Side-chain replacements in a nanobody directed at an IreB family protein

The target is an IreB family regulatory phosphoprotein from Bacillota, possibly a single domain of it. The site addressed here is formed by helical segments and their adjoining loops, and the binder is a nanobody (VHH) of 120 residues.

Target sequence: MDLTPQERQVLEVVFTALQERGYDPARQLAHFLVTGEPAYITAHRGARTQAQRLDRVRLVEALVRAYLEPQFRPSSSGNDSPHEGGRAGSG

Starting nanobody: QVQLQESGGGLVQPGGSLRLSCAASGLIPGDNAMSWYRQAPGKERELVATTIRRSGSTQYADSVKGRFTISRDNAKNTVSLQMNSLKPEDTAVYYCNLDILGSPTAGDYWGQGTQVTVSS

The two are predicted to dock like this:
């Protein structure tokens, strides 16, 4: 599930505007995505208006899939061999 | 209403120093960034320095690092820019900016500007 071109463009505007003002862009975006409150995003460079164009649920879903699915995808041919570490075994 | 007032601009010889000050009035809650920008004739406005309330961290344009120092007094809602070793290319109108997030007064606020001229 890839970001749309519009989502990529909006995120670039928002991220760089926050970064220019010294904010942590990831922190501010997380607060906005969780709450929907546009005041977490700077008005600088029109970023607050641009952020409101995002479908927050779709965006969060895309980001979660991009981060988590590769980590939990079943191996198709490699060995994810469980090492039998018996339960009580300590090294 | 949030209002910004700059002061401290003027004429100075190369190598000299000036201290700009910006006082913000009104309700300024929550996290915010205070910055100085400058604009020379015929050029686009550029970031000079910024400081953020939450972390106290600062950022500087490469052209002013080591010569300029931004500081803020949160109790007085005042930001200052100490400008040392001034050069003719520092000549510009300097603008104070206040960027407020996460509150009813959230917004991007600008002062009217103060002229700095570096000339012999």
């Amino acid at each position: 599930m890839d970001l749309t071109p519009q989502e990529r463009q909006v995120l670039e505007v928002v991220f760089t505007a926050l970064q220019e003002r010294g904010y942590d862009p990831a922190r501010q975006l997380a607060h906005f995505l969780v709450t929907g409150e546009p005041a977490y995003i700077t008005a600088h460079r029109g970023a607050r208006t641009q952020a409101q164009r995002l479908d927050r649920v779709r965006l969060v879903e895309a980001l979660v899939r991009a981060y988590l699915e590769p980590q939990f995808r079943p191996s198709s041919s490699g060995n994810d061999s469980p090492h039998e570490g018996g339960r009580a075994g300590s090294g | 209403q949030v209002q910004l007032q700059e002061s401290g601009g003027g004429l100075v010889q190369p190598g000299g120093s000036l201290r700009l000050s910006c006082a913000a009035s009104g309700l300024i809650p929550g996290d915010n960034a205070m910055s100085w920008y400058r604009q020379a004739p015929g050029k686009e406005r550029e970031l000079v320095a910024t400081t953020i309330r939450r972390s106290g961290s600062t950022q500087y344009a490469d052209s002013v690092k080591g010569r300029f120092t931004i500081s803020r007094d949160n109790a007085k809602n005042t930001v200052s820019l100490q400008m040392n070793s001034l050069k003719p290319e520092d000549t510009a109108v300097y603008y104070c900016n206040l960027d407020i997030l996460g509150s009813p007064t959230a917004g991007d606020y600008w002062g009217q500007g103060t002229q700095v001229t570096v000339s012999s």

Numbering is sequential along each chain and follows no antibody scheme. On the target, the site includes helical E20, R21, R27, Q28, A39 and Y40, with E37, G22–Y23 and I41–H44 in loops. All structures and binding outcomes below come from computation, and none has been measured. Each variant is made from, and compared with, the best design so far, called the incumbent. Replacements are always in the nanobody.

The first variant, N97G, alters a CDR3 asparagine that hydrogen-bonds to target R21. It ranks lower than the starting design and cannot be placed reliably on the target. Glycine removes a partner for the arginine and frees the backbone at the base of CDR3, and either effect could be responsible.

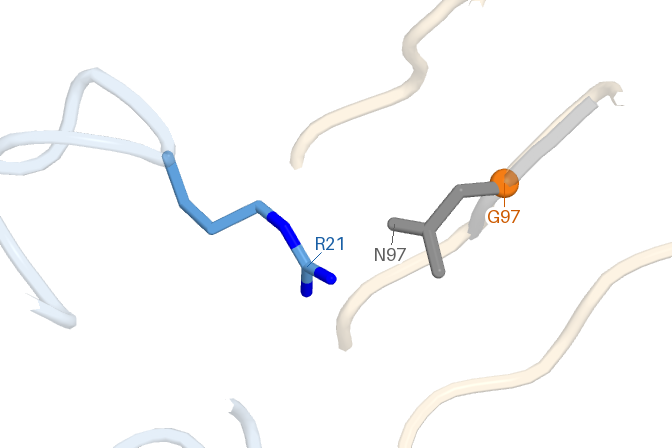
N97G laid onto the earlier pose near target R21, with the old side chain in gray, the new one in orange and target residues in blue. Here and below, any dashes link polar atoms that lie close in one sampled model; the text goes by what most predictions agree on, which may be fewer bonds.

L101Y changes a CDR3 leucine that rests among target Y23, Q28, Y40 and T42. The replacement is predicted to diminish binding, and the position of the nanobody becomes uncertain. A rigid ring with a polar tip probably fits this space less well than a compact, branched hydrocarbon.

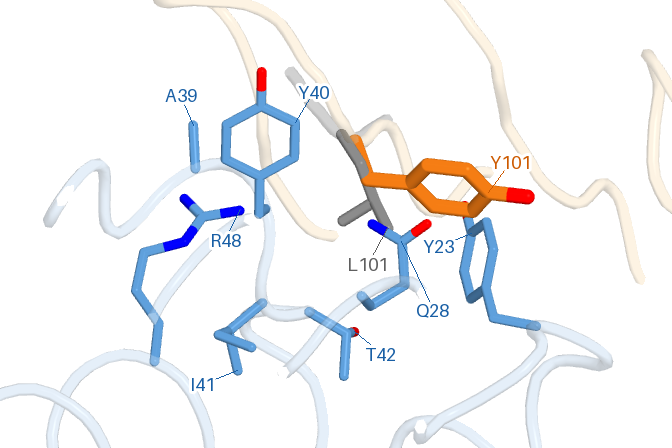
L101Y laid onto the earlier pose, with target Y23, Q28, Y40, T42 and their neighbours.

In CDR2, I52N replaces an isoleucine lying against target G22 and Y23. The modelled interface improves, and this variant becomes the incumbent. N52 stays against G22 and hydrogen-bonds to the backbone of R21 and G22, suggesting that this exposed main chain prefers a polar partner. Elsewhere, nanobody Y37, S55 and D99 gain hydrogen bonds to target H44, the G22 backbone and Y23, respectively, while nanobody D108 loses a salt bridge to R21.

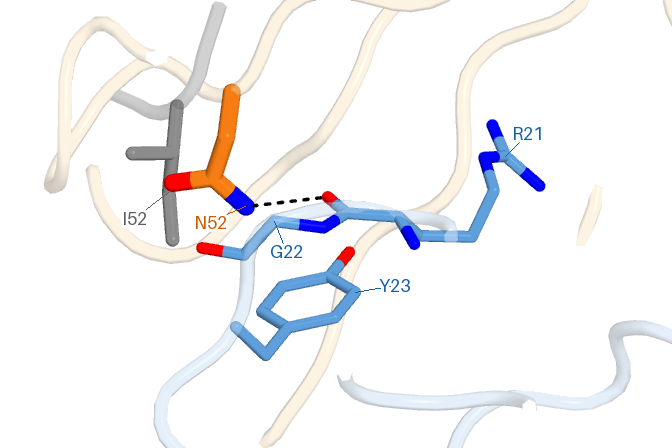
I52N beside target R21, G22 and Y23.

The next variant combines T50S and R54K in CDR2. T50 both hydrogen-bonds to and leans on target R21, while R54 sits near the similarly charged target R27. The pair ranks lower. S50 only grazes R21 and K54 has no persistent contact, although nanobody D99 now lies against target T42. Losing the threonine methyl may loosen the fit around R21, but the two effects cannot be separated.

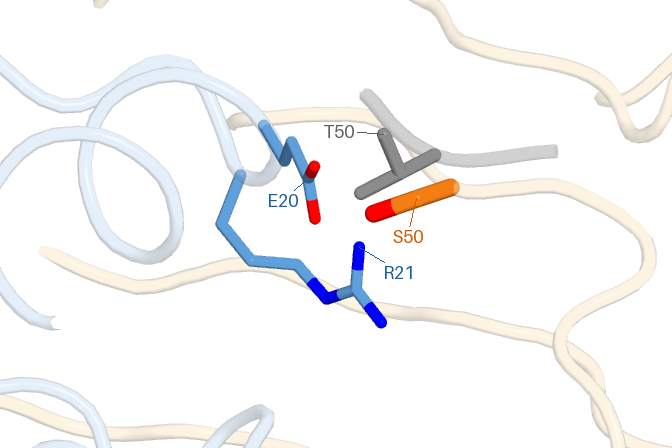
T50S with target E20 and R21.

T105S shortens a CDR3 residue that has no lasting contact with the target. Predicted binding diminishes. The serine makes no lasting contact either, so the contacts leave this result unexplained.

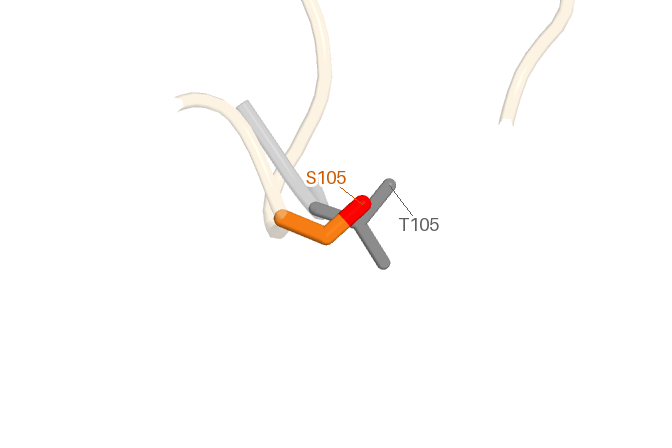
T105S, with no target residue close enough to be drawn.

D108G removes a CDR3 side chain that lies against target A43. The modelled interface deteriorates sharply, leaving no dependable placement. So modest a contact seems unlikely to account for this, and the flexibility of glycine may instead unsettle the loop.

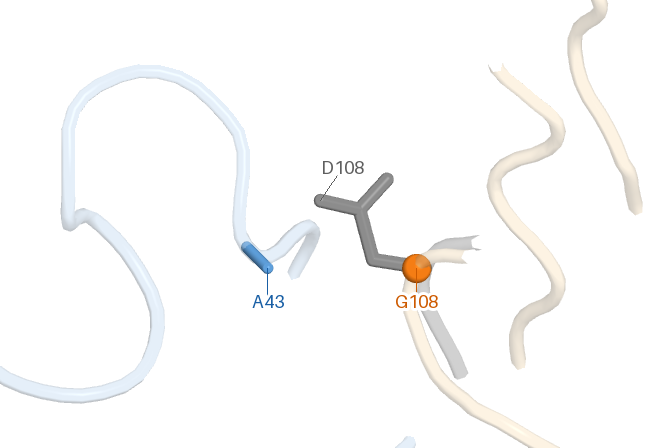
D108G next to target A43.

D99T concerns a CDR3 aspartate that touches target Y23, hydrogen-bonds to Y23 and T42, and makes a further bond to Y23 involving backbone. The variant ranks far lower, and its arrangement on the target is unresolved. Threonine is neutral and branches close to the main chain, so it probably cannot reach and accept the same hydrogen bonds.

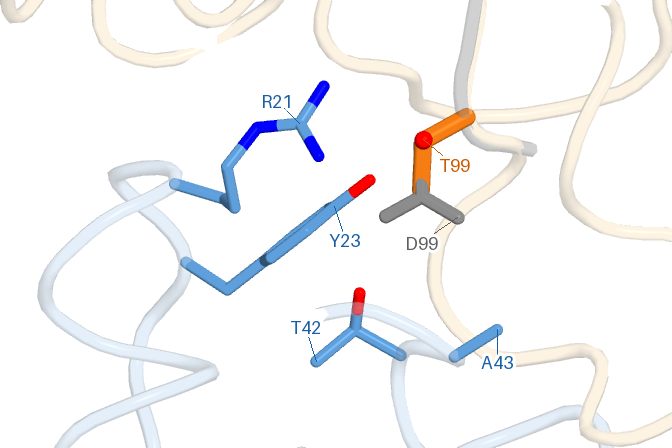
D99T laid onto the earlier pose, with target R21, Y23, T42 and A43.

D99E lengthens that same aspartate, the partner of target Y23 and T42, by one methylene. It is predicted to boost binding and is carried forward. E99 keeps the hydrogen bonds and adds a salt bridge to R21, a bond to the A43 backbone and close contact with T42. The longer reach apparently brings the carboxylate to more donors. Nanobody L47 also gains contact with target E20 and H44, and L101 with Y40, while nanobody A33 loses its contact with R21 and its backbone bond to Y23.

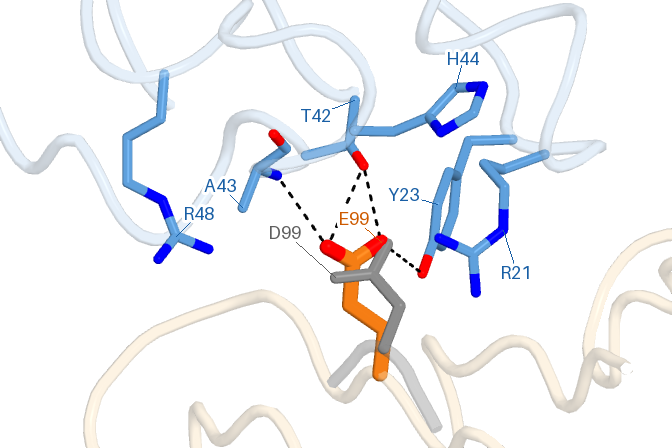
D99E among target R21, Y23, T42, A43, H44 and R48.

N52S and E99K are then made together. N52 bonds to the backbone of target R21 and G22, and E99 engages R21, Y23, T42 and A43. This variant ranks far below the incumbent and has no well-defined position on the target. Serine may be too short to reach the backbone, and lysine brings positive charge toward R21, but the pair alone cannot show which matters.

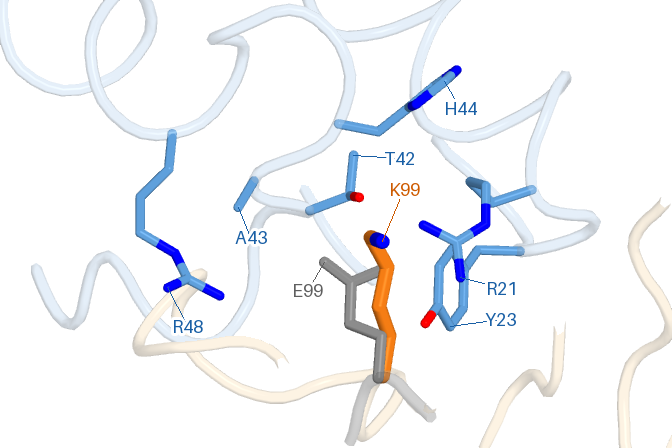
E99K laid onto the earlier pose, with target R21, Y23, T42, A43, H44 and R48.

S55H enlarges a CDR2 serine that hydrogen-bonds to the backbone of target G22. Predicted binding falls steeply. Histidine keeps that bond, but three others disappear: nanobody Y37 to target H44, T50 to R21, and N52 to the R21 backbone. The ring may be accommodated only by shifting the nanobody away from these partners.

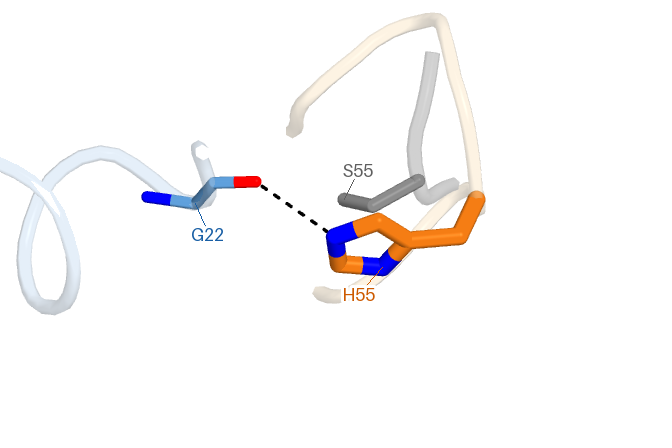
S55H beside target G22.

E99K on its own replaces the glutamate that pairs with target R21 and bonds to Y23, T42 and A43. The modelled interface deteriorates severely, with no trustworthy placement. An amine cannot stand in for a carboxylate as an acceptor, and it probably repels R21. This replacement could explain the earlier double variant by itself, leaving the effect of N52S unknown.

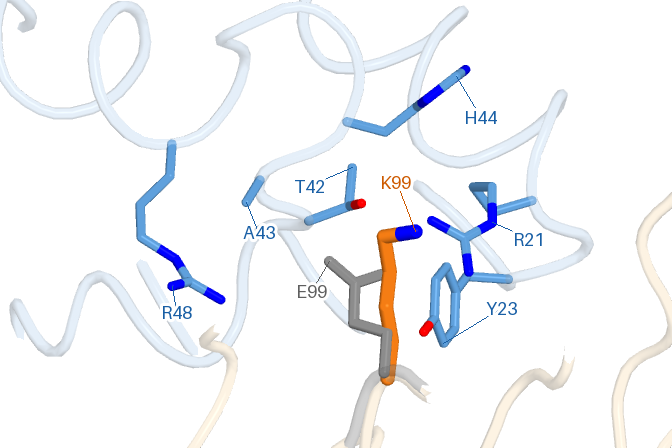
E99K alone, laid onto the earlier pose, with target R21, Y23, T42 and nearby residues.

S103P changes a CDR3 serine in contact with target E37. The variant ranks higher and takes over as incumbent. Proline retains E37 and also meets Y40. Its ring offers a nonpolar surface to the tyrosine and may steady the loop immediately after nanobody G102.

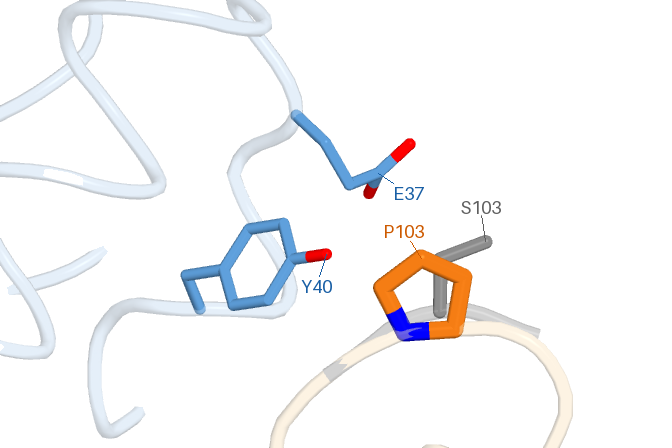
S103P with target E37 and Y40.

Another variant joins T50W with L101M. T50 is the hydrogen-bonding neighbour of target R21, and L101 now touches Y23, Q28, Y40, I41 and T42. Together they are predicted to diminish binding greatly, and the complex can no longer be modelled with confidence. Tryptophan may crowd R21 and methionine may fill the leucine's space less snugly, though neither is tested alone.

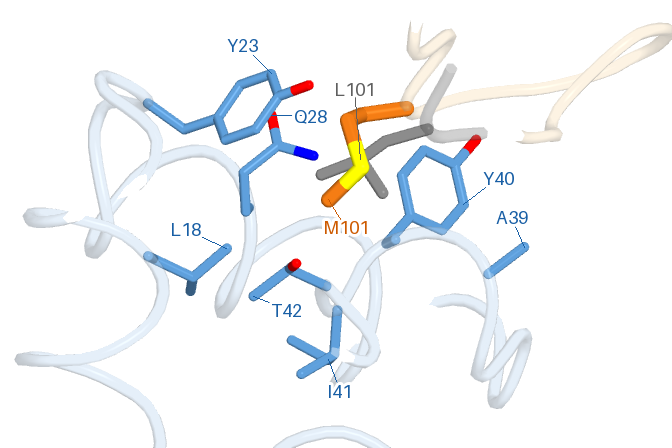
L101M among target L18, Y23, Q28, A39, Y40, I41 and T42.

S35G in CDR1 and Q59G in CDR2 remove side chains that hydrogen-bond to target R21 and to the backbone of target Q19, respectively. The modelled interface improves, and both replacements are kept. G35 scarcely reaches R21 and G59 makes no regular contact. Nanobody A33 regains contact with R21, while E99 loses its salt bridge. The extra room might let the surfaces settle together, but the contacts do not clearly explain the gain, and neither replacement can be credited alone.

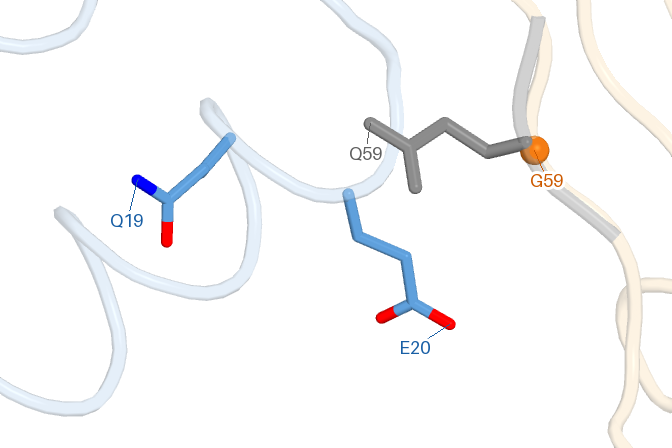
Q59G near target Q19 and E20.

D108N neutralises the CDR3 aspartate, which by now only brushes target A43. The variant ranks about level with the incumbent and is not adopted. Asparagine brushes A43 just as lightly. Together with the glycine result, this suggests that a side chain of about this shape matters more here than its charge.

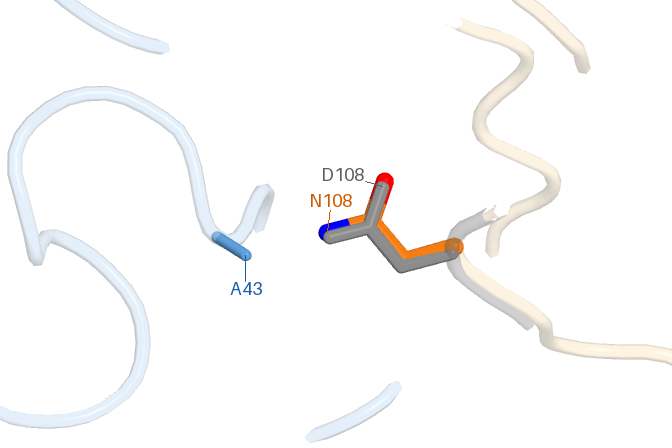
D108N next to target A43.

R54I replaces the CDR2 arginine near target R27 with a hydrophobic residue. Predicted binding is essentially unchanged, so the incumbent stands. Isoleucine finds no stable partner, and the proximity of the two positive charges apparently costs little. This hints, without proving, that T50S was the costlier half of its pair.

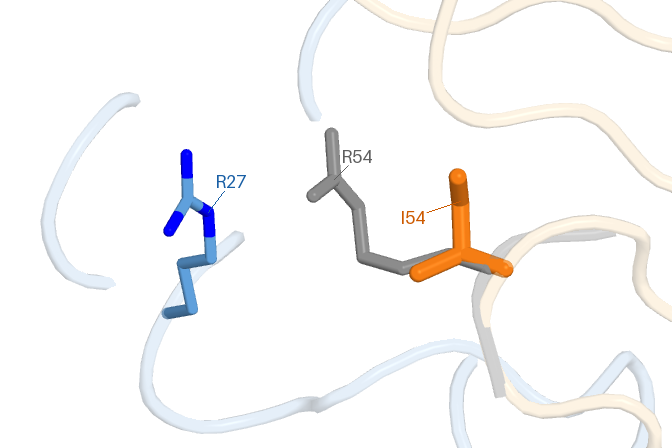
R54I near target R27.

The best design overall carries S35G, I52N, Q59G, D99E and S103P. It ranks far higher than the start, and its interface is predicted with confidence.

Final nanobody: QVQLQESGGGLVQPGGSLRLSCAASGLIPGDNAMGWYRQAPGKERELVATTNRRSGSTGYADSVKGRFTISRDNAKNTVSLQMNSLKPEDTAVYYCNLEILGPPTAGDYWGQGTQVTVSS

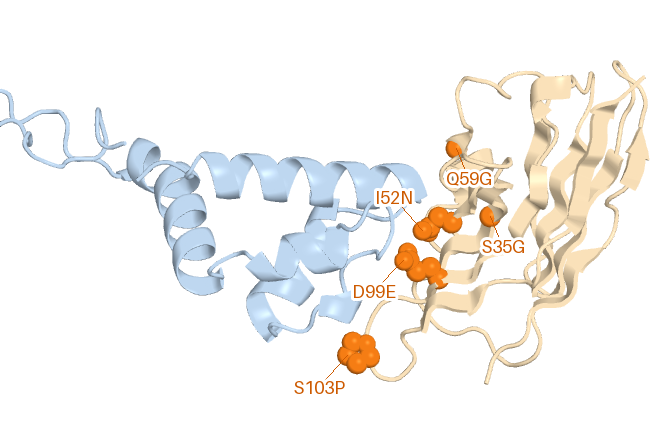
The whole final complex, with the target in pale blue, the nanobody in pale orange and side chains that differ from the start as orange spheres.

The predictions favor a binder that surrounds target R21–Y23 with closely fitting polar groups. Nanobody Y37, T50 and N97 hydrogen-bond to R21, while an asparagine at 52 and a small serine at 55 serve the adjacent target backbone. Framework Y37 and L47 also cover target H44. Position 99 does best with glutamate, which links target Y23, T42 and A43. Its reach and hydrogen bonds seem more important than its salt bridge, which the best design lacks. Further along CDR3, the predictions favor leucine at 101 against target Y23, Q28, I41 and T42, and proline at 103 against E37 and Y40, with G102 between them bonding backbone to backbone with A39. Glycines at 35 and 59 are favored as a pair.

The replacements to avoid, on these predictions, are lysine or threonine at 99, bulky rings at 55 or 101, glycine at 97 or 108, and serine at 105. Both variants that alter T50 rank lower, although each carries a second change. Removing the charge at 54 or 108, with isoleucine or asparagine respectively, is tolerated but brings no predicted gain.